# Side-chain swaps in a nanobody against an archaeal universal stress protein

The binder covers a mixed surface on an archaeal universal stress protein: a helical stretch bearing hydrophobic and acidic side chains, together with neighbouring strands and loops.

Target sequence: MSRFLVACDGSELSGKALEKAITMAREDDEIVVLYVIPQTLIEEFRGIIPEVTKAEAQDVVNKAADTVKARGRKAIVLVREGDIAKEIIHFAQELECSLILIGSRGMSKISTFALGSVAEQVAKNADRAVLIIK

Starting nanobody: QVQLQESGGGLVQPGGSLRLSCAASGSSISGNLVGWYRQVPGKERELVATILREYPPYFADSARGRFTISRGNAKNTVYLQMNNLKPEDTAVYYCWSFSFTFDGESTWGQGTQVTVSS

Structure prediction before any mutation:
């Protein structure tokens, strides 16, 4: 049994990362779906996050988990608040994931850069395999 | 990158109504958290309302029951309808947008003045 962590942000690339994890997984493997509410958003609201923000985060991971389950895989959902890259690395360690899957960027308009800042930080600082989906 | 332009501010009598518009350009804000803040000179910006997708809007206590927030489906635009305006609603109103993608940024408009006076 292996455990793969997929960093989800609702983007098309994070959806491709999820699909890759599903196709790589064996029947008894587990897929951790992680969404991180960024600390910069929390700071903008002075620590009081609107309920719709939490609802959106939960909706993102629930939809991803439904996709995983429909494909016969076990899903673990996790919503965190904080620094996105640090939370991804931390929970890959905490849950003993063998692989981190992440989209190369989160924005649809990153035209000239190969790698978004979160993907770059995870690839640079993780202590385990990272698969970046382009 | 998203650019935001507010419009619809002006002078109105107490009890009157105004509709503010926040028009986005550069990229879509349909998946963004969009909000309205207001600022009275010498005070910090105060959250008024937010809208996200099809979720029920959030309203600050000062706005609940008097204001509504909506999104134009054919336009990259968010509206704040302000009814039963009071002198204490006098402020510069700012549109704000936040993208949930990992590389997303918050963006502010330049503001529109709302003045409620007799």
């Amino acid at each position: 049994m292996s455990r793969f962590l997929v960093a989800c942000d609702g983007s098309e690339l994070s959806g491709k990362a999820l699909e890759k994890a599903i196709t790589m997984a064996r029947e008894d493997d587990e897929i951790v779906v992680l969404y991180v509410i960024p600390q910069t958003l929390i700071e903008e609201f002075r620590g009081i996050i609107p309920e719709v923000t939490k609802a959106e985060a939960q909706d993102v991971v629930n939809k991803a988990a439904d996709t995983v389950k429909a494909r016969g895989r076990k899903a673990i959902v996790l919503v965190r608040e904080g620094d996105i890259a640090k939370e991804i690395i931390h929970f890959a360690q905490e849950l003993e994931c063998s692989l981190i899957l992440i989209g190369s960027r989160g924005m649809s308009k990153i035209s000239t850069f190969a790698l978004g800042s979160v993907a770059e930080q995870v690839a640079k600082n993780a202590d385990r395999a990272v698969l970046i989906i382009k | 990158q998203v650019q935001l332009q507010e419009s619809g501010g002006g002078l109105v009598q107490p009890g009157g109504s105004l509709r503010l518009s926040c028009a986005a350009s550069g990229s879509s804000i349909s998946g963004n958290l969009v909000g309205w803040y207001r600022q009275v000179p010498g005070k910090e910006r105060e959250l008024v309302a937010t809208i996200l997708r099809e979720y029920p809007p959030y309203f600050a206590d000062s706005a609940r029951g008097r204001f509504t927030i909506s999104r134009g489906n054919a336009k990259n635009t968010v509206y704040l309808q302000m009814n039963n305006l009071k002198p204490e609603d006098t402020a510069v109103y700012y549109c704000w947008s936040f993208s949930f993608t990992f590389d997303g940024e918050s963006t502010w408009g330049q503001g529109t003045q709302v003045t409620v006076s007799s």

Numbering runs sequentially along each chain, without an antibody scheme. All structures and changes in binding here come from computation, not measurement.

## 1. Isoleucine in place of Leu52

The binder's Leu52, in CDR2, rests against target Val52 and Glu56. Isoleucine here: a worse predicted binder. No reliable pose emerges, so a poor fit of the β-branched side chain is only a guess.

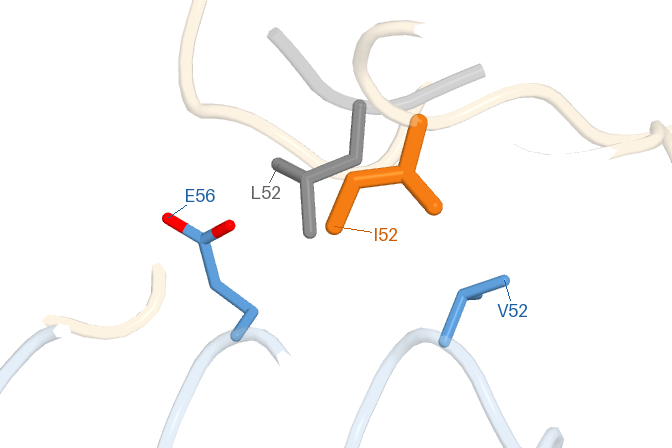
Isoleucine (orange) in place of Leu52 (gray), with target Val52 and Glu56 (blue). Here and below, any dashes link polar atoms that lie close in one sampled model; some don't hold up in repeat predictions, and the text doesn't count them.

## 2. Arginine in place of Tyr55

Tyr55 in CDR2 lies against target Val52, Ala55 and Glu56. Relative to the starting design, arginine greatly strengthens the predicted association, and the swap is kept.

Arg55 still touches target Ala55 and forms salt bridges with Glu56 and Asp59, so charge pairing probably drives the gain. The pose also shifts. Binder Leu33 and Leu47 move from target Phe45 to Ile49, binder Tyr58 reaches target Ile48, and binder Glu44 loses its salt bridge to target Arg46.

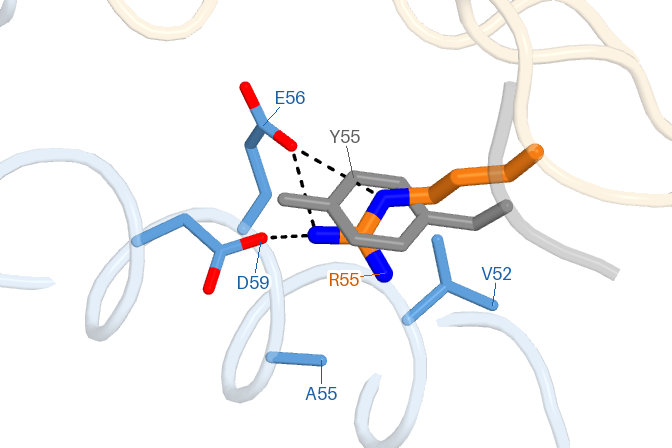
Arginine in place of Tyr55, with target Val52, Ala55, Glu56 and Asp59.

## 3. Serine in place of Thr101

Thr101 in CDR3 contacts target Asp9, Gly106 and Met107. Introducing serine is expected to lower binding. Ser101 only grazes Asp9, suggesting that threonine's methyl group helps fill the space between these target loops.

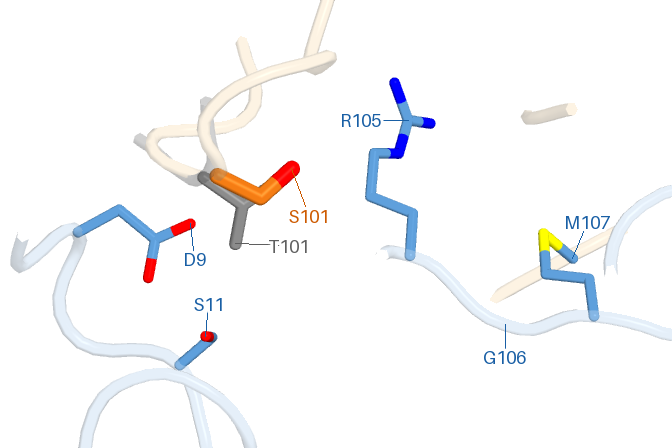
Serine in place of Thr101, with target Asp9, Gly106 and Met107.

## 4. Isoleucine in place of Leu33

Leu33 in CDR1 sits on target Ile49. According to the structural model, isoleucine sharply decreases binding. It hardly reaches Ile49, and binder Trp108 loses target Phe45, among other changes. Branching nearer the backbone may be the wrong shape for this spot.

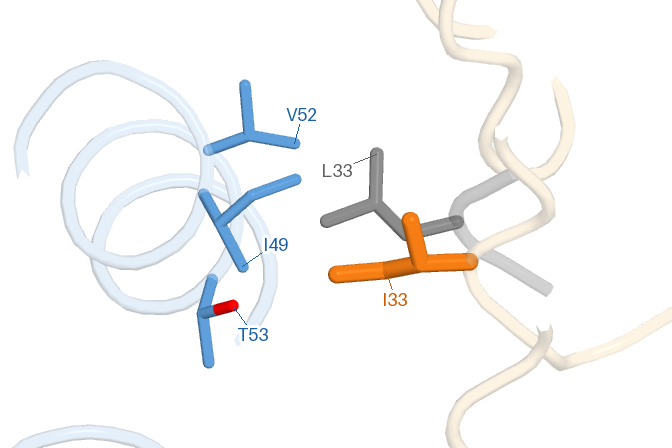
Isoleucine in place of Leu33, with target Ile49, Val52 and Thr53.

## 5. Arginine in place of Phe100

Phe100 in CDR3 presses against target Thr53 and Glu56 and makes a backbone hydrogen bond to Tyr35. The arginine variant's predicted affinity comes out far behind the best design so far. Its pose is uncertain. Despite the nearby acid, this site plausibly needs a hydrophobic ring more than a charge.

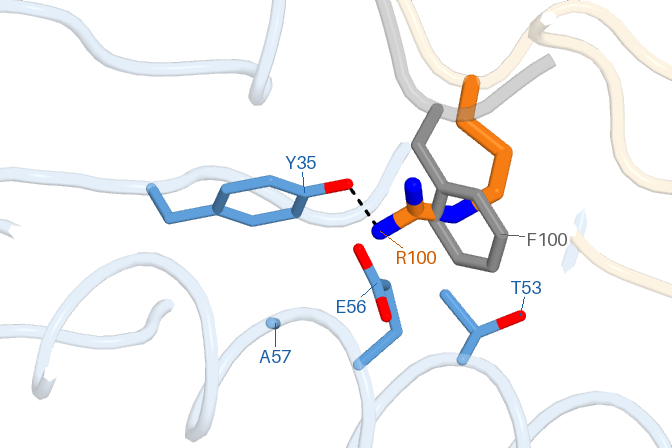
Arginine in place of Phe100, with target Tyr35, Thr53, Glu56 and Ala57.

## 6. Lysine in place of Tyr58

Tyr58 in CDR2 leans on target Ile48. In the lysine variant, modelled binding is weaker than in the best design so far. Lysine still touches Ile48, but CDR3 loses contacts with target Tyr35 and Asp9, including the backbone hydrogen bond from binder Phe100. The tyrosine ring may help seat the whole binder.

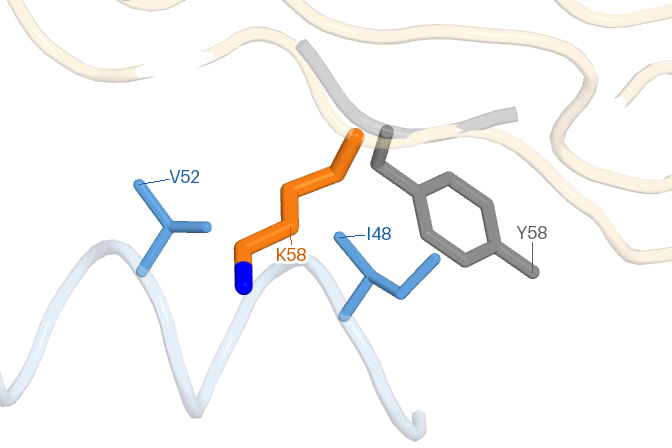
Lysine in place of Tyr58, with target Ile48 and Val52.

## 7. Glycine in place of Ser106

Ser106 in CDR3 has no lasting contact with the target. Glycine here: a much worse predicted binder. It makes no steady contact either, while binder Phe102 trades target Tyr35 for Ile102. The contacts explain little, though glycine's flexibility could loosen the loop.

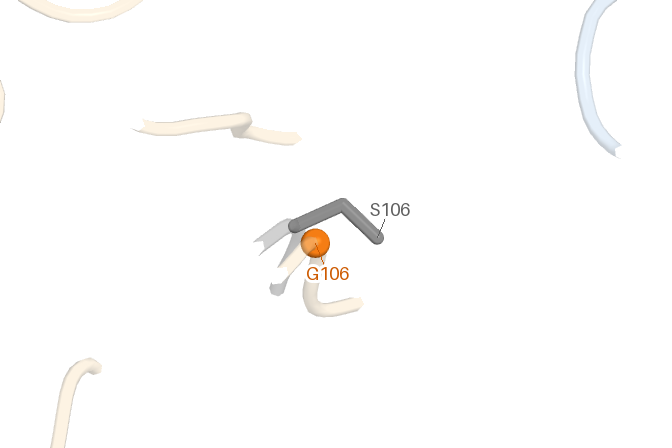
Glycine in place of Ser106, with no target residue near enough to draw.

## 8. Aspartate in place of Glu105

Glu105 in CDR3 also lacks a steady partner on the target. Relative to the best design so far, aspartate strengthens the computed association, and it is carried forward with Arg55. The shorter acid finds no partner either, so the contacts leave this gain unexplained.

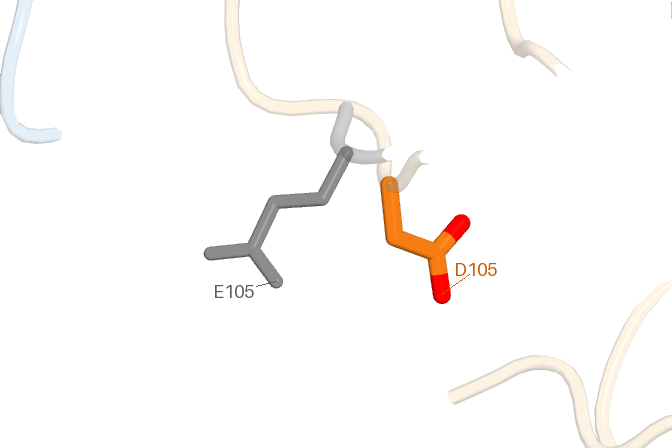
Aspartate in place of Glu105, with no target residue near enough to draw.

## 9. Threonine in place of Phe102

Phe102 in CDR3 nestles among target Ala7, Cys8, Asp9, Tyr35, Ile84 and Val118, with a backbone hydrogen bond to Asp9. Introducing threonine is predicted to lower binding steeply. The variant cannot be placed with confidence. Threonine is probably too small and polar for this largely hydrophobic pocket.

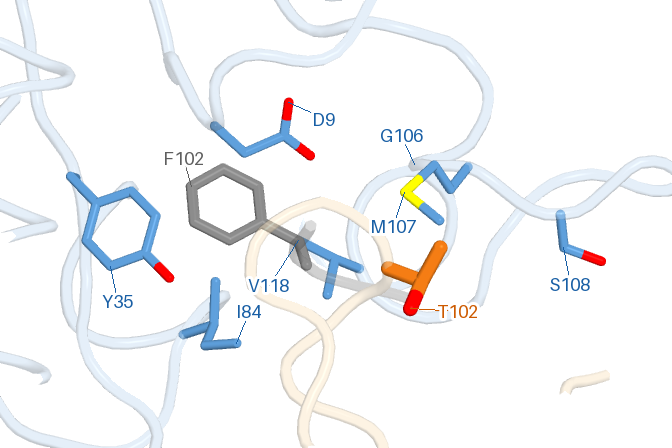
Threonine in place of Phe102, laid onto the earlier design's pose, with target Asp9, Tyr35, Ile84 and Val118.

## 10. Leucine in place of Phe98

Phe98 in CDR3 covers target Pro38 and Leu41. In the model, leucine greatly decreases binding. It keeps Leu41 but misses Pro38. Binder Trp96 also loses target Leu41, binder Tyr37 loses target Phe45, and binder Phe100 loses its backbone hydrogen bond. The ring seems to support the packing around it.

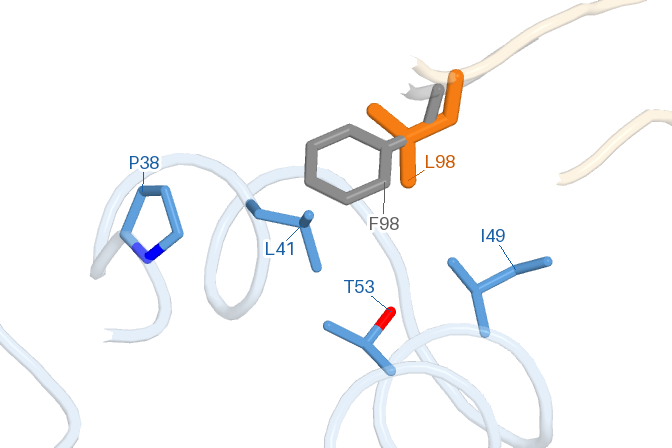
Leucine in place of Phe98, with target Pro38, Leu41, Ile49 and Thr53.

## 11. Histidine in place of Arg55

The binder's Arg55 touches target Ala55 and pairs with Glu56 and Asp59. The histidine variant's computed affinity falls far behind the best design so far.

His55 contacts target Val52 and Ala55 and hydrogen-bonds to Glu56, but the salt bridges are gone. The pose shifts, returning binder Leu33 and Leu47 to target Phe45. Shorter and mostly neutral, histidine apparently cannot hold the acidic pair.

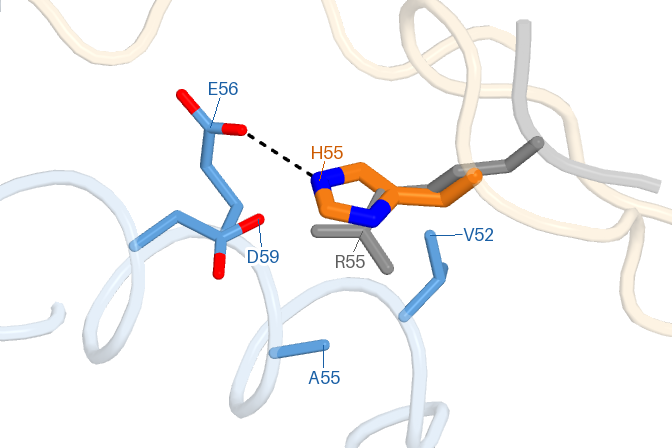
Histidine in place of Arg55, with target Val52, Ala55, Glu56 and Asp59.

## 12. Histidine in place of Ser106

The binder's Ser106 still has no regular target contact. In the histidine variant, predicted binding is stronger than in the best design so far, and the swap joins Arg55 and Asp105.

His106 hydrogen-bonds to target Glu44 and lies against Phe45. A polar ring suits an acid beside an aromatic residue, which likely outweighs the contacts lost between binder Leu52 and target Val52, and between binder Thr101 and target Asp9.

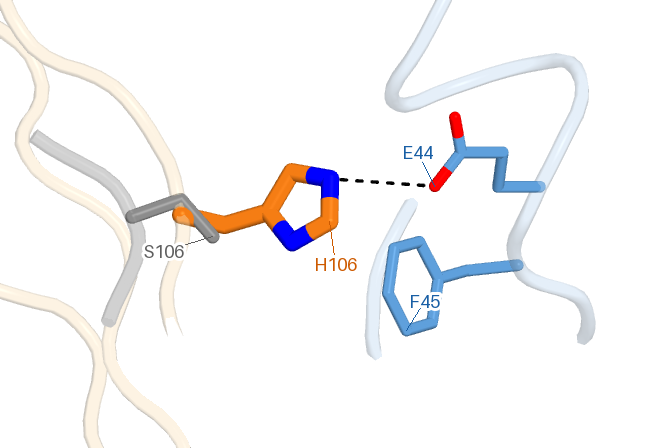
Histidine in place of Ser106, with target Glu44 and Phe45.

## 13. Isoleucine in place of Thr50

Thr50 in CDR2 just brushes target Ile49. With isoleucine, the prediction is a worse binder. Yet Ile50 meets target Ile48, Ile49 and Val52, an apparently good hydrophobic match. The contacts do not account for the loss.

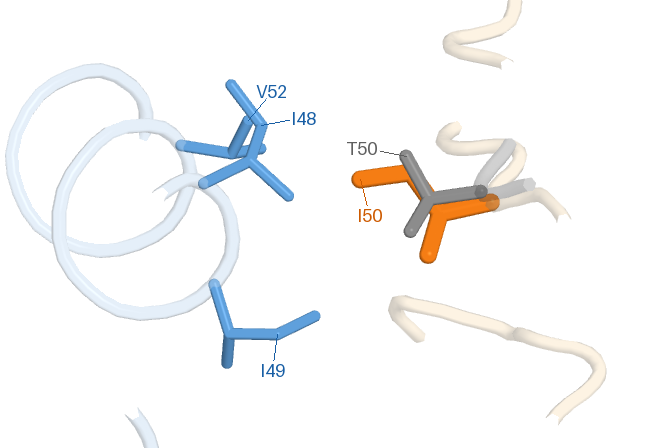
Isoleucine in place of Thr50, with target Ile48, Ile49 and Val52.

## 14. Isoleucine in place of Leu33, in a new background

With Asp105 and His106 now in the binder, its Leu33 still rests on target Ile49. Relative to the best design so far, isoleucine greatly weakens the modelled association. This time it touches target Val52 instead. Both versions of this swap loosen the hold on Ile49, which points to leucine's shape as important.

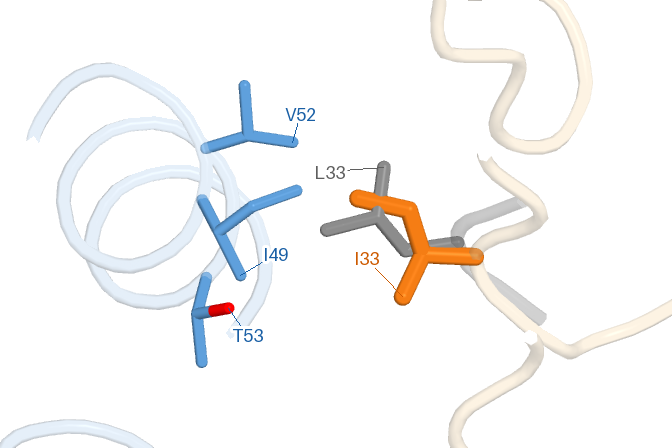
Isoleucine in place of Leu33, with target Ile49, Val52 and Thr53.

## 15. Leucine in place of Phe102

The binder's Phe102 occupies the pocket that includes target Ala7, Ile84 and Val118. Introducing leucine is expected to leave binding about the same, and phenylalanine stays.

Leu102 keeps the backbone hydrogen bond to target Asp9 and contacts target Ile102 and Val118, while binder Asp103 also settles against Val118. Set beside the threonine result, this suggests that the pocket needs hydrophobic bulk but not necessarily a ring.

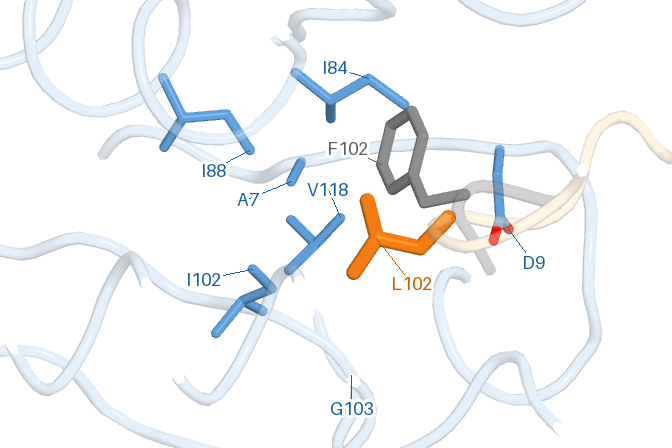
Leucine in place of Phe102, with target Ala7, Asp9, Ile84, Ile102 and Val118.

## 16. Tyrosine in place of Arg55

This swap restores the starting residue where binder Arg55 bridges to target Glu56 and Asp59. According to the model, tyrosine sharply decreases binding. There is no dependable pose to inspect, but the result fits a need for positive charge here.

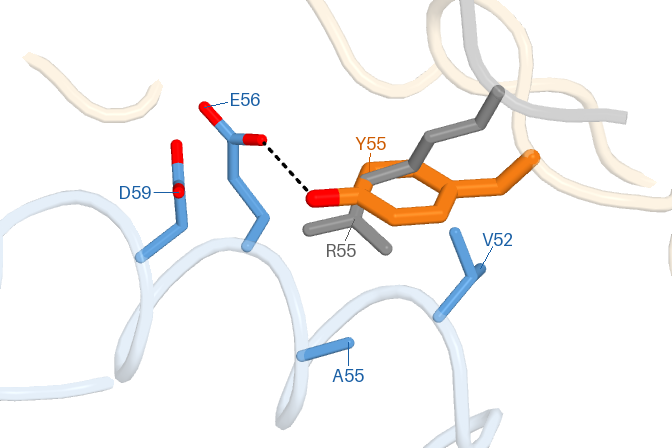
Tyrosine in place of Arg55, with target Val52, Ala55, Glu56 and Asp59.

## 17. Isoleucine in place of Phe98

The binder's Phe98 spans target Pro38 and Leu41. The isoleucine variant's predicted affinity comes out far behind the best design so far. Ile98 touches target Leu41 and Phe45, while binder Trp96 loses target Leu41 and binder Leu52 loses target Glu56. Like leucine, isoleucine misses Pro38, so the ring's reach probably matters.

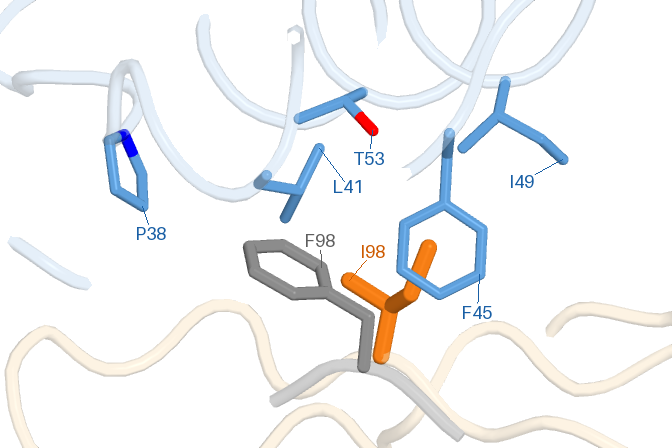
Isoleucine in place of Phe98, with target Pro38, Leu41 and Phe45.

## What this target wants from a binder

The best design overall is design 12, with arginine in place of Tyr55, aspartate in place of Glu105 and histidine in place of Ser106. It is predicted to bind far better than the start, and its interface is modelled with confidence.

Final sequence: QVQLQESGGGLVQPGGSLRLSCAASGSSISGNLVGWYRQVPGKERELVATILRERPPYFADSARGRFTISRGNAKNTVYLQMNNLKPEDTAVYYCWSFSFTFDGDHTWGQGTQVTVSS

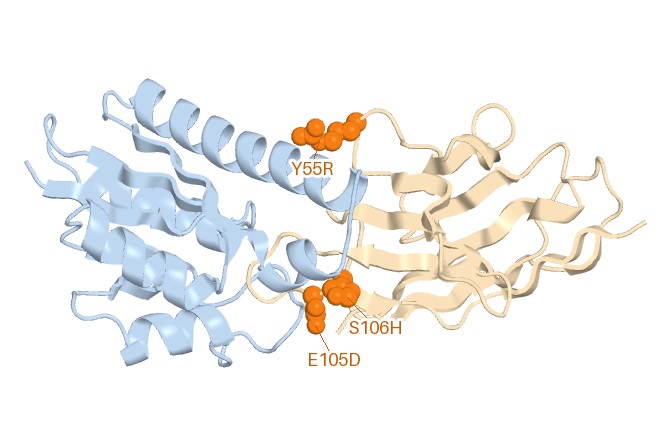
The final complex, with the target pale blue, the binder pale orange and the changed side chains as orange spheres.

The predictions favor a long, positive side chain at binder position 55, facing target Glu56 and Asp59. In CDR3 they favor phenylalanine at 98 over target Pro38 and Leu41, phenylalanine at 100 beside target Tyr35, and phenylalanine or leucine at 102 in the hydrophobic pocket. Histidine at 106 suits target Glu44 and Phe45, and aspartate at 105 helps for no visible reason. Binder Leu33 and Tyr58 are worth keeping against target Ile49 and Ile48, as is Thr101 beside the target's loops.

The predictions disfavor isoleucine at binder positions 33, 50 and 52, tyrosine or histidine at 55, leucine or isoleucine at 98, arginine at 100, threonine at 102 and glycine at 106. On this surface, shape appears to matter as well as hydrophobicity, and extra contacts alone do not ensure better predicted binding.